Designing a nanobody against a DUF2188 domain-containing protein

This site, on a DUF2188 domain-containing protein from Hyphomicrobiales, mixes exposed hydrophobic side chains with many acidic ones. A binder must cover the oily patches without stranding carboxylates away from water or a polar partner. All structures and binding effects here are computed, not measured, and may be mistaken.

Target: MTDDPDLEFSPLGGLVTRDDRTVQVHIYRIVGSDHGWALEVVDVDDVSTAWDELFATEREAYEEFSRVLDENGIAVFLGDEELPH

Starting nanobody: EVQLVESGGGVVQPGGSLRLSCAASGFTSSIRFMYWYRQAAGIERELIASIWFLGSTYYVDSVKGRFTISRDNSENTMYLQMNSLRAEDTGLYYCASLVIIHRGFDPSSGVYWGQGTLVTVSS

The two are predicted to dock like this:
Amino acid sequence: MTDDPDLEFSPLGGLVTRDDRTVQVHIYRIVGSDHGWALEVVDVDDVSTAWDELFATEREAYEEFSRVLDENGIAVFLGDEELPH
Amino acid sequence: EVQLVESGGGVVQPGGSLRLSCAASGFTSSIRFMYWYRQAAGIERELIASIWFLGSTYYVDSVKGRFTISRDNSENTMYLQMNSLRAEDTGLYYCASLVIIHRGFDPSSGVYWGQGTLVTVSS
């Protein structure tokens, strides 16, 4: 049994560019845990937007990012803006 | 320098309660997950509970309903409230923390361990 915890990062994450602005999408979980997938978006200035819930699947996490991006534009992830509840 | 320090272990009778603490210091970035592991004599260390820095929790079946993990991000301290303790809960309880080391397009994580606090449940 694995003794040390580690994070696994989903290949569904990565760089996303829209309107000439780029953010990094991180989708990750504890290796071997049922705790769920975290979703974070990091801008070029290392400012992080994180969701307070964890997702059952990595696809659900990406779909939530995509929904927010489509509804609000990429600027919502830049600077000090907070995510919708 | 990075440290995790567990406290709150002790000797308690079956059915009793204990509250463990894990104080984290020296971290330069936010700890994303914190964990409690326990190790009984002669057995590999097992995960029993974990908590996401924004509050989501996970428990293995053997402790659900009896143990509650919580976290105070302003003090970088995690707690484990253990109720209805049983003899099989006896062991060395470790906390662990998991941080993102590299936040670029190829991120990675690091893990840090405490030294453990002993819990003995005996009549």

Numbering is sequential along each chain, not by an antibody scheme. Residues belong to the nanobody unless marked as the target's.

1. Problem: In CDR1, F33 lies against target I30, H35 and L54. In CDR3, L98 meets target L7, P107 meets target F9 and H26, and R103 only grazes the surface. What follows from F33Y, L98I, R103E and P107Y? Solution: Predicted affinity rises, making this the running best. The pose shifts: Y33 covers target L7, Y28 and I30, I98 adds target D6, Y107 adds target Q24, and E103 has no lasting partner. Better hydrophobic coverage may explain the shared gain.

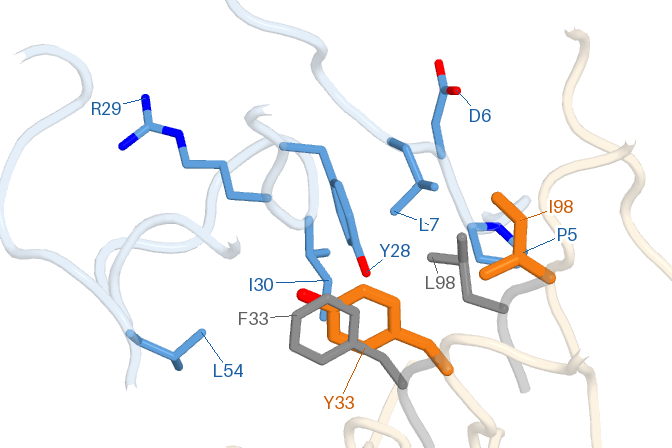
F33Y and L98I near target L7, Y28 and I30, with old side chains gray, new ones orange and target residues blue. Throughout, dashed lines are the polar contacts of just the one model drawn; only those that persist from model to model count as bonds in the text.

2. Problem: R32 in CDR1 forms a salt bridge with target E40, while I98 touches target D6 and L7. How do R32W and I98M fare? Solution: The calculation strongly disfavors them. No reliable pose emerges, so blaming the loss of arginine's charge is only an inference.

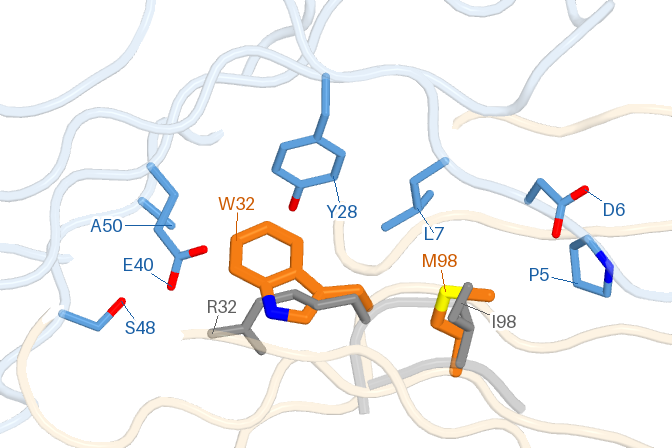
R32W and I98M near target L7, Y28 and E40.

3. Problem: In CDR2, L54 touches target D52 and Y58 touches target H35; S109 in CDR3 has no regular partner. What do L54G, Y58D and S109A do? Solution: The variant is predicted to bind more tightly and becomes the running best. D58 hydrogen-bonds to target H35, and R32 to target S48, while G54 and A109 make little contact. The added polar bonds plausibly help.

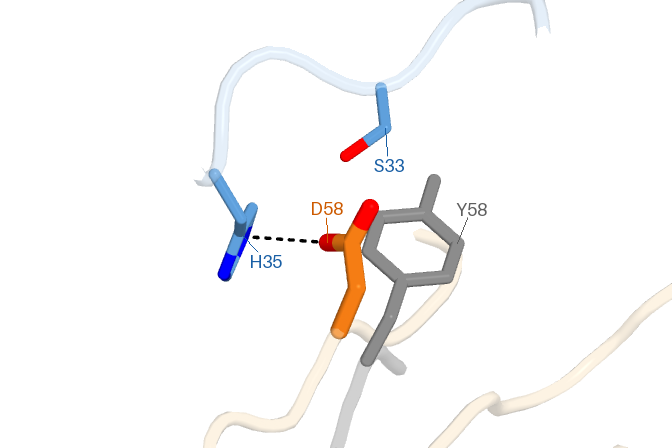
Y58D beside target S33 and H35.

4. Problem: Y33 covers target L7, Y28 and I30; F53 in CDR2 covers target A50 to D52; F105 in CDR3 covers target L15, T22 to Q24, and V44. What happens with Y33A, F53R and F105V? Solution: Predicted affinity falls sharply, and the nanobody cannot be placed with confidence. Removing three aromatic rings probably sacrifices too much packing.

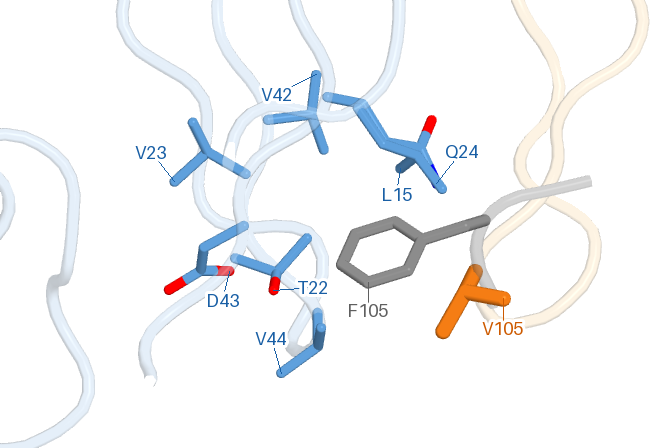
F105V near target L15, V23, Q24 and V44.

5. Problem: T57 in CDR2 skims target H35, and G110 in CDR3 makes no persistent contact. Do T57A and G110S matter? Solution: They are favored by the calculation and join the running best. Neither gains a contact, though F105 now reaches target D43. The contacts do not clearly explain the improvement.

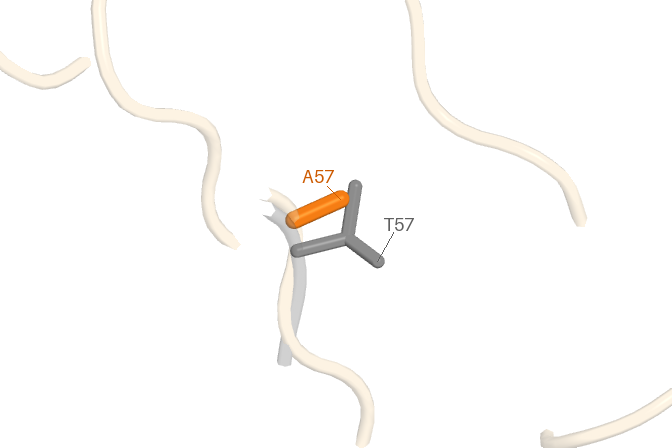
T57A, with no target residue close enough to draw.

6. Problem: Y33 rests on target L7, Y28 and I30. W52 in CDR2 touches target Y28, A38 and L54 and bonds to the backbone of target D52. What comes of Y33W and W52F? Solution: Predicted affinity rises greatly, giving a new running best. W33 hydrogen-bonds to target Y28 and also covers target I30, H35 and L54. F52 sits against target A38 and D52 to L54, while S50 and D58 gain bonds to the target's H35 loop. The smaller ring may make room for the larger, but neither mutation is tested alone.

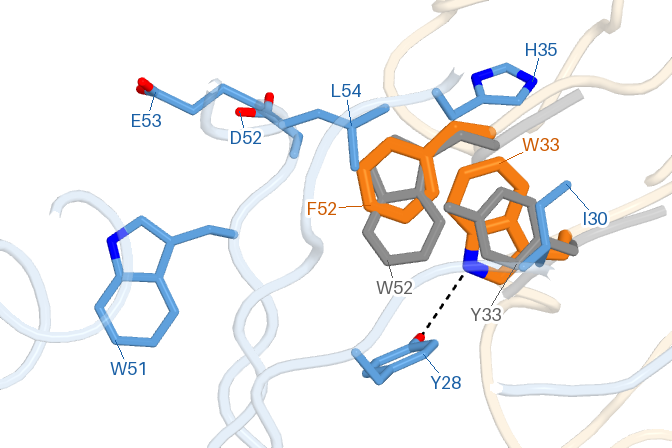
Y33W and W52F among target Y28, I30, H35 and L54.

7. Problem: S56 in CDR2 hydrogen-bonds to target H35, and I100 in CDR3 nestles among target L7, F9, H26 and Y28. How do S56D and I100F compare? Solution: The variant is predicted to bind much more weakly. D56 keeps the bond, but F100 loses target F9 and H26, and R32 trades target E40 for target D52. The ring may fit poorly where a branched chain sat.

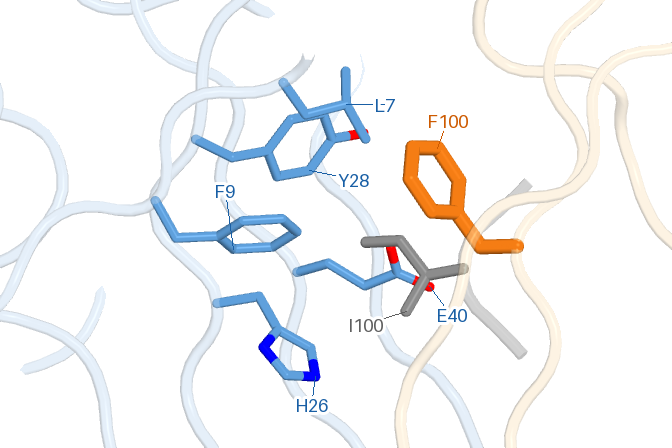
I100F near target L7, F9, H26 and Y28.

8. Problem: W33 bonds to target Y28, Y35 in CDR1 contacts target P5 and I30, and G54 brushes target D52. What is the effect of W33F, Y35I and G54K? Solution: Predicted affinity drops steeply. K54 gains a salt bridge with target D52 and I35 keeps both neighbors, but F33 cannot hydrogen-bond to target Y28. That loss and the smaller CDR1 side chains may outweigh the new charge pair.

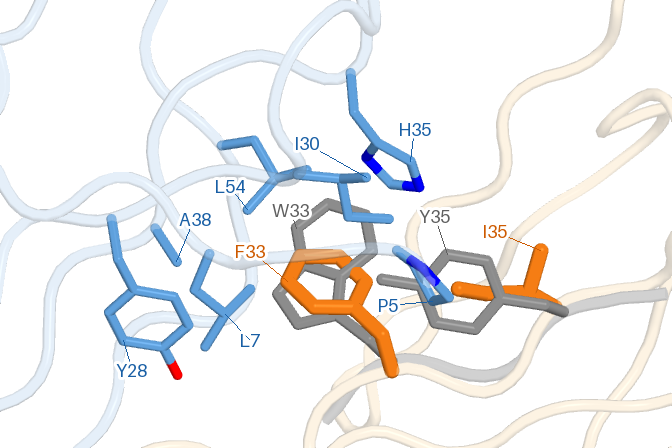
W33F and Y35I near target P5, Y28 and I30.

9. Problem: Y35 meets target P5 and I30, S50 in CDR2 bonds to target S33 and H35, and F53 covers target A50 to D52. What about Y35P, S50R and F53W? Solution: The calculation heavily disfavors them. W53 adds a bond to the backbone of target W51, but P35 and R50 hardly engage. Proline may distort its strand, and arginine is probably too long to replace serine.

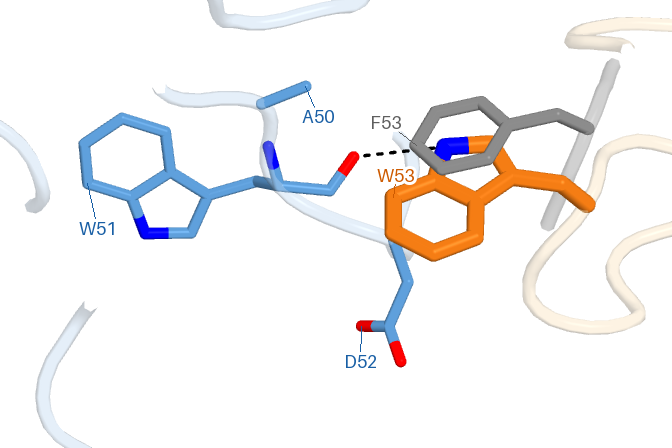
F53W beside target A50, W51 and D52.

10. Problem: F52 touches target A38 and D52 to L54, I98 spans target P5 to L7, and A109 meets target L7. H102 in CDR3 bonds to target H26 and D46. How do F52H, I98L, H102F and A109T perform? Solution: Much weaker binding is predicted. F102 packs broadly but lacks histidine's hydrogen bonds, H52 loses target A38, and L98 and T109 withdraw from target L7. Any of these losses could contribute.

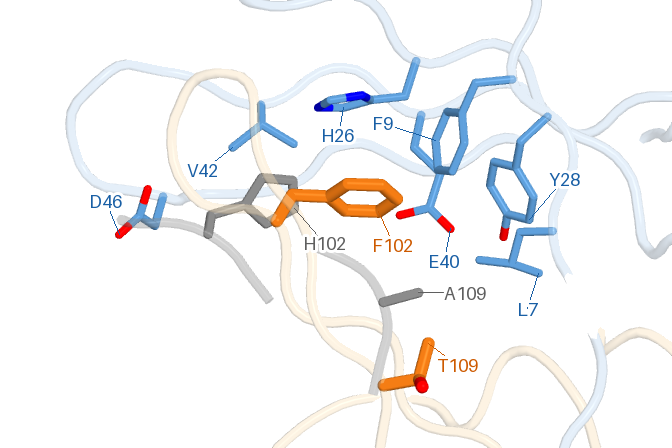
H102F and A109T near target L7, H26 and D46.

11. Problem: F52 reaches target A38 and L54, D58 lines target S33 to H35 with a backbone bond, and S108 in CDR3 has no stable contact. What results from F52H, D58N and S108T? Solution: Predicted affinity falls a long way. In a shifted pose, H52 bonds to the backbone of target W51, N58 retains only target H35, and T108 stays free. W33 leaves target Y28 and I30, probably a costly move.

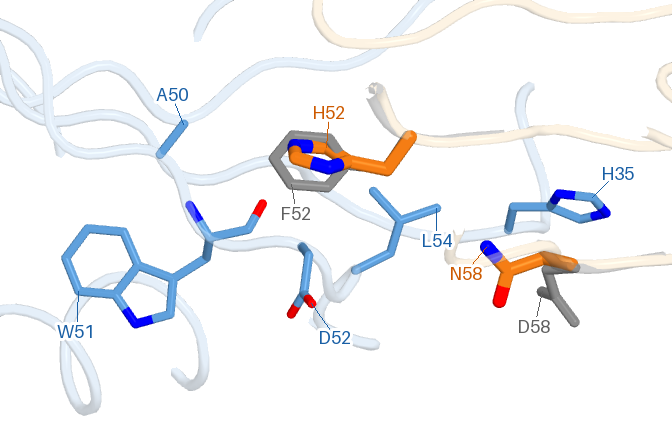
F52H and D58N near target H35, W51 and D52, with the old binder laid onto the new pose.

12. Problem: D58 bonds to the backbone of target D34, and A96 in CDR3 scarcely reaches target P5. Where do D58N and A96V lead? Solution: The pair is strongly disfavored by the calculation. V96 settles against target P5, but N58 loses the backbone bond and W33 its bond to target Y28. Aspartate may suit this loop better, although valine could share the blame.

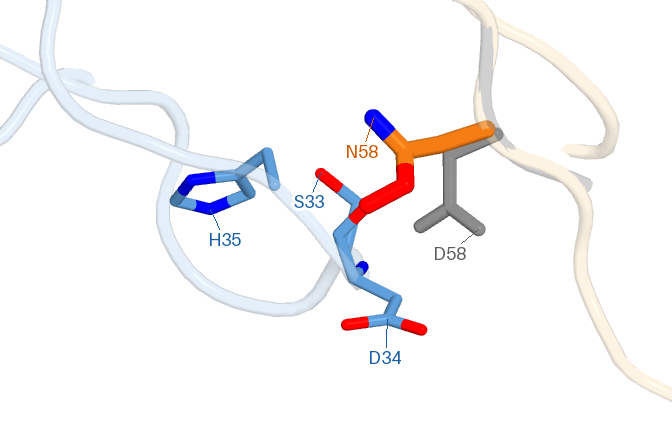
D58N beside target S33, D34 and H35.

13. Problem: F53 covers target A50 to D52, and H102 bonds to target H26 and D46. What changes with F53Y and H102R? Solution: The variant is predicted to bind far more weakly. R102 forms a salt bridge with target D46 but loses target H26, Y53 keeps only target D52, and R32 loses its bridge to target E40. Added charge apparently cannot replace the earlier fit.

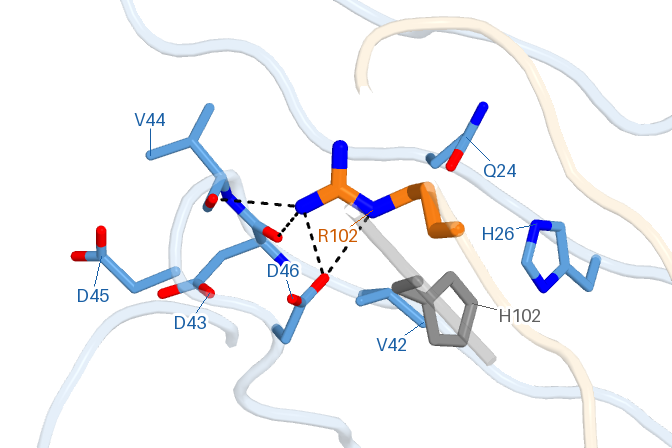
H102R near target Q24, H26, D43 and D46.

14. Problem: W33 bonds to target Y28, F52 contacts target A38 and L54, A57 grazes target H35, and D58 holds that same loop. How do W33Y, F52H, A57T and D58N turn out? Solution: Predicted affinity declines sharply. The nanobody repositions, with Y33 on target Y28 and A38, H52 on target A50, N58 on target D52 to L54, and T57 unengaged. Dismantling the W33 and F52 pairing is a plausible cause.

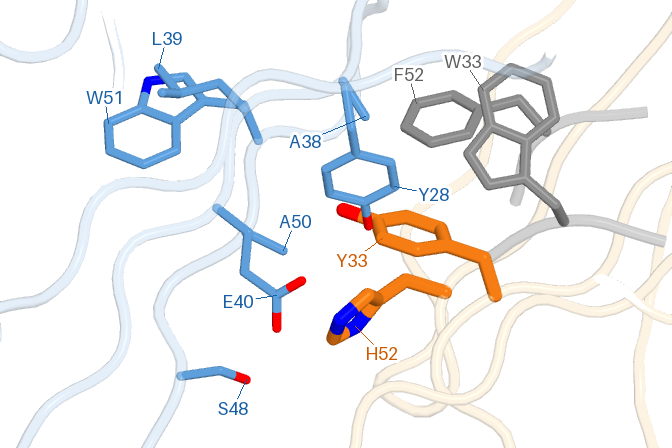
W33Y and F52H near target Y28, A38 and A50.

15. Problem: S56 bonds to target H35, and Y107 lies across target F9, Q24 and H26. What do S56T and Y107N bring? Solution: Binding is predicted to be far weaker. N107 hydrogen-bonds to target Q24 and H26 but leaves target F9, while T56 touches target H35 without bonding. The new bonds seem not to repay those losses.

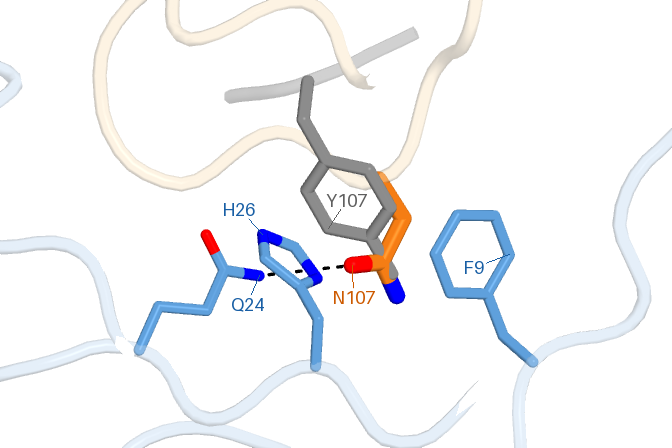
Y107N beside target F9, Q24 and H26.

16. Problem: A96 is marginally in contact with target P5, and I98 spans target P5 to L7. How does the design respond to A96M and I98Y? Solution: The calculation disfavors it by a wide margin. M96 finds no partner, and Y98 reaches target I30, while R32 and W33 lose their bonds to target E40 and Y28, respectively. Extra bulk may unsettle the neighboring interface.

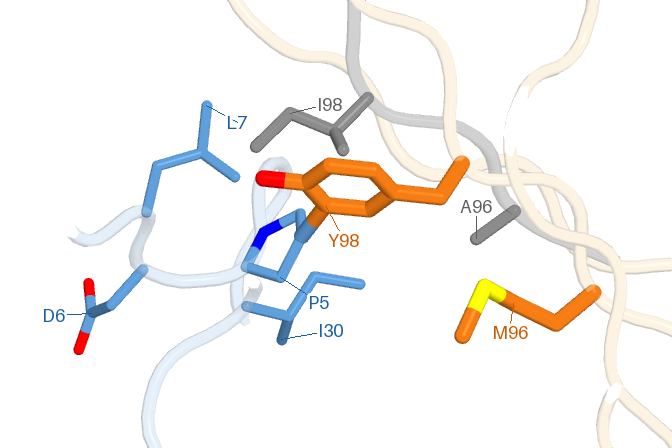
I98Y and A96M near target P5, L7 and I30.

The best design overall is variant 6, which also builds on variants 1, 3 and 5 and is predicted to bind far more tightly than the start.

Final nanobody: EVQLVESGGGVVQPGGSLRLSCAASGFTSSIRWMYWYRQAAGIERELIASIFFGGSADYVDSVKGRFTISRDNSENTMYLQMNSLRAEDTGLYYCASIVIIHEGFDYSASVYWGQGTLVTVSS

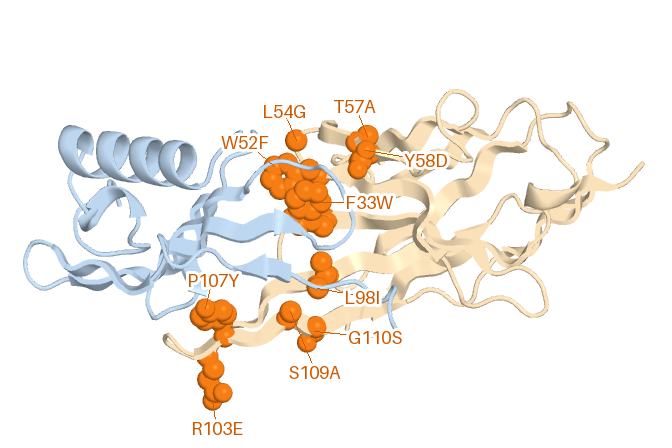
The final complex, with the target pale blue, the binder pale orange and side chains that differ from the start as orange spheres.

The predictions favor an aromatic center: W33 against target Y28 and I30, paired with F52 against target A38 and L54. Branched I98 and I100 cover the patch around target L7. Further rings extend the interface, with F53 on target A50, F105 on target L15, Y107 on target F9, and Y35 and framework Y37 and W113 around target P5.

The favored polar contacts are specific: R32 with target E40 and S48, H102 with target H26 and D46, and short S50, S56 and D58 along the target's H35 loop. The calculations argue against removing interface rings, adding bulk at 96, 98 or 100, and placing histidine at 52 or asparagine at 58. A new salt bridge does not guarantee higher predicted affinity, even on this acidic surface. Because every variant combines mutations, each single-position preference remains an inference.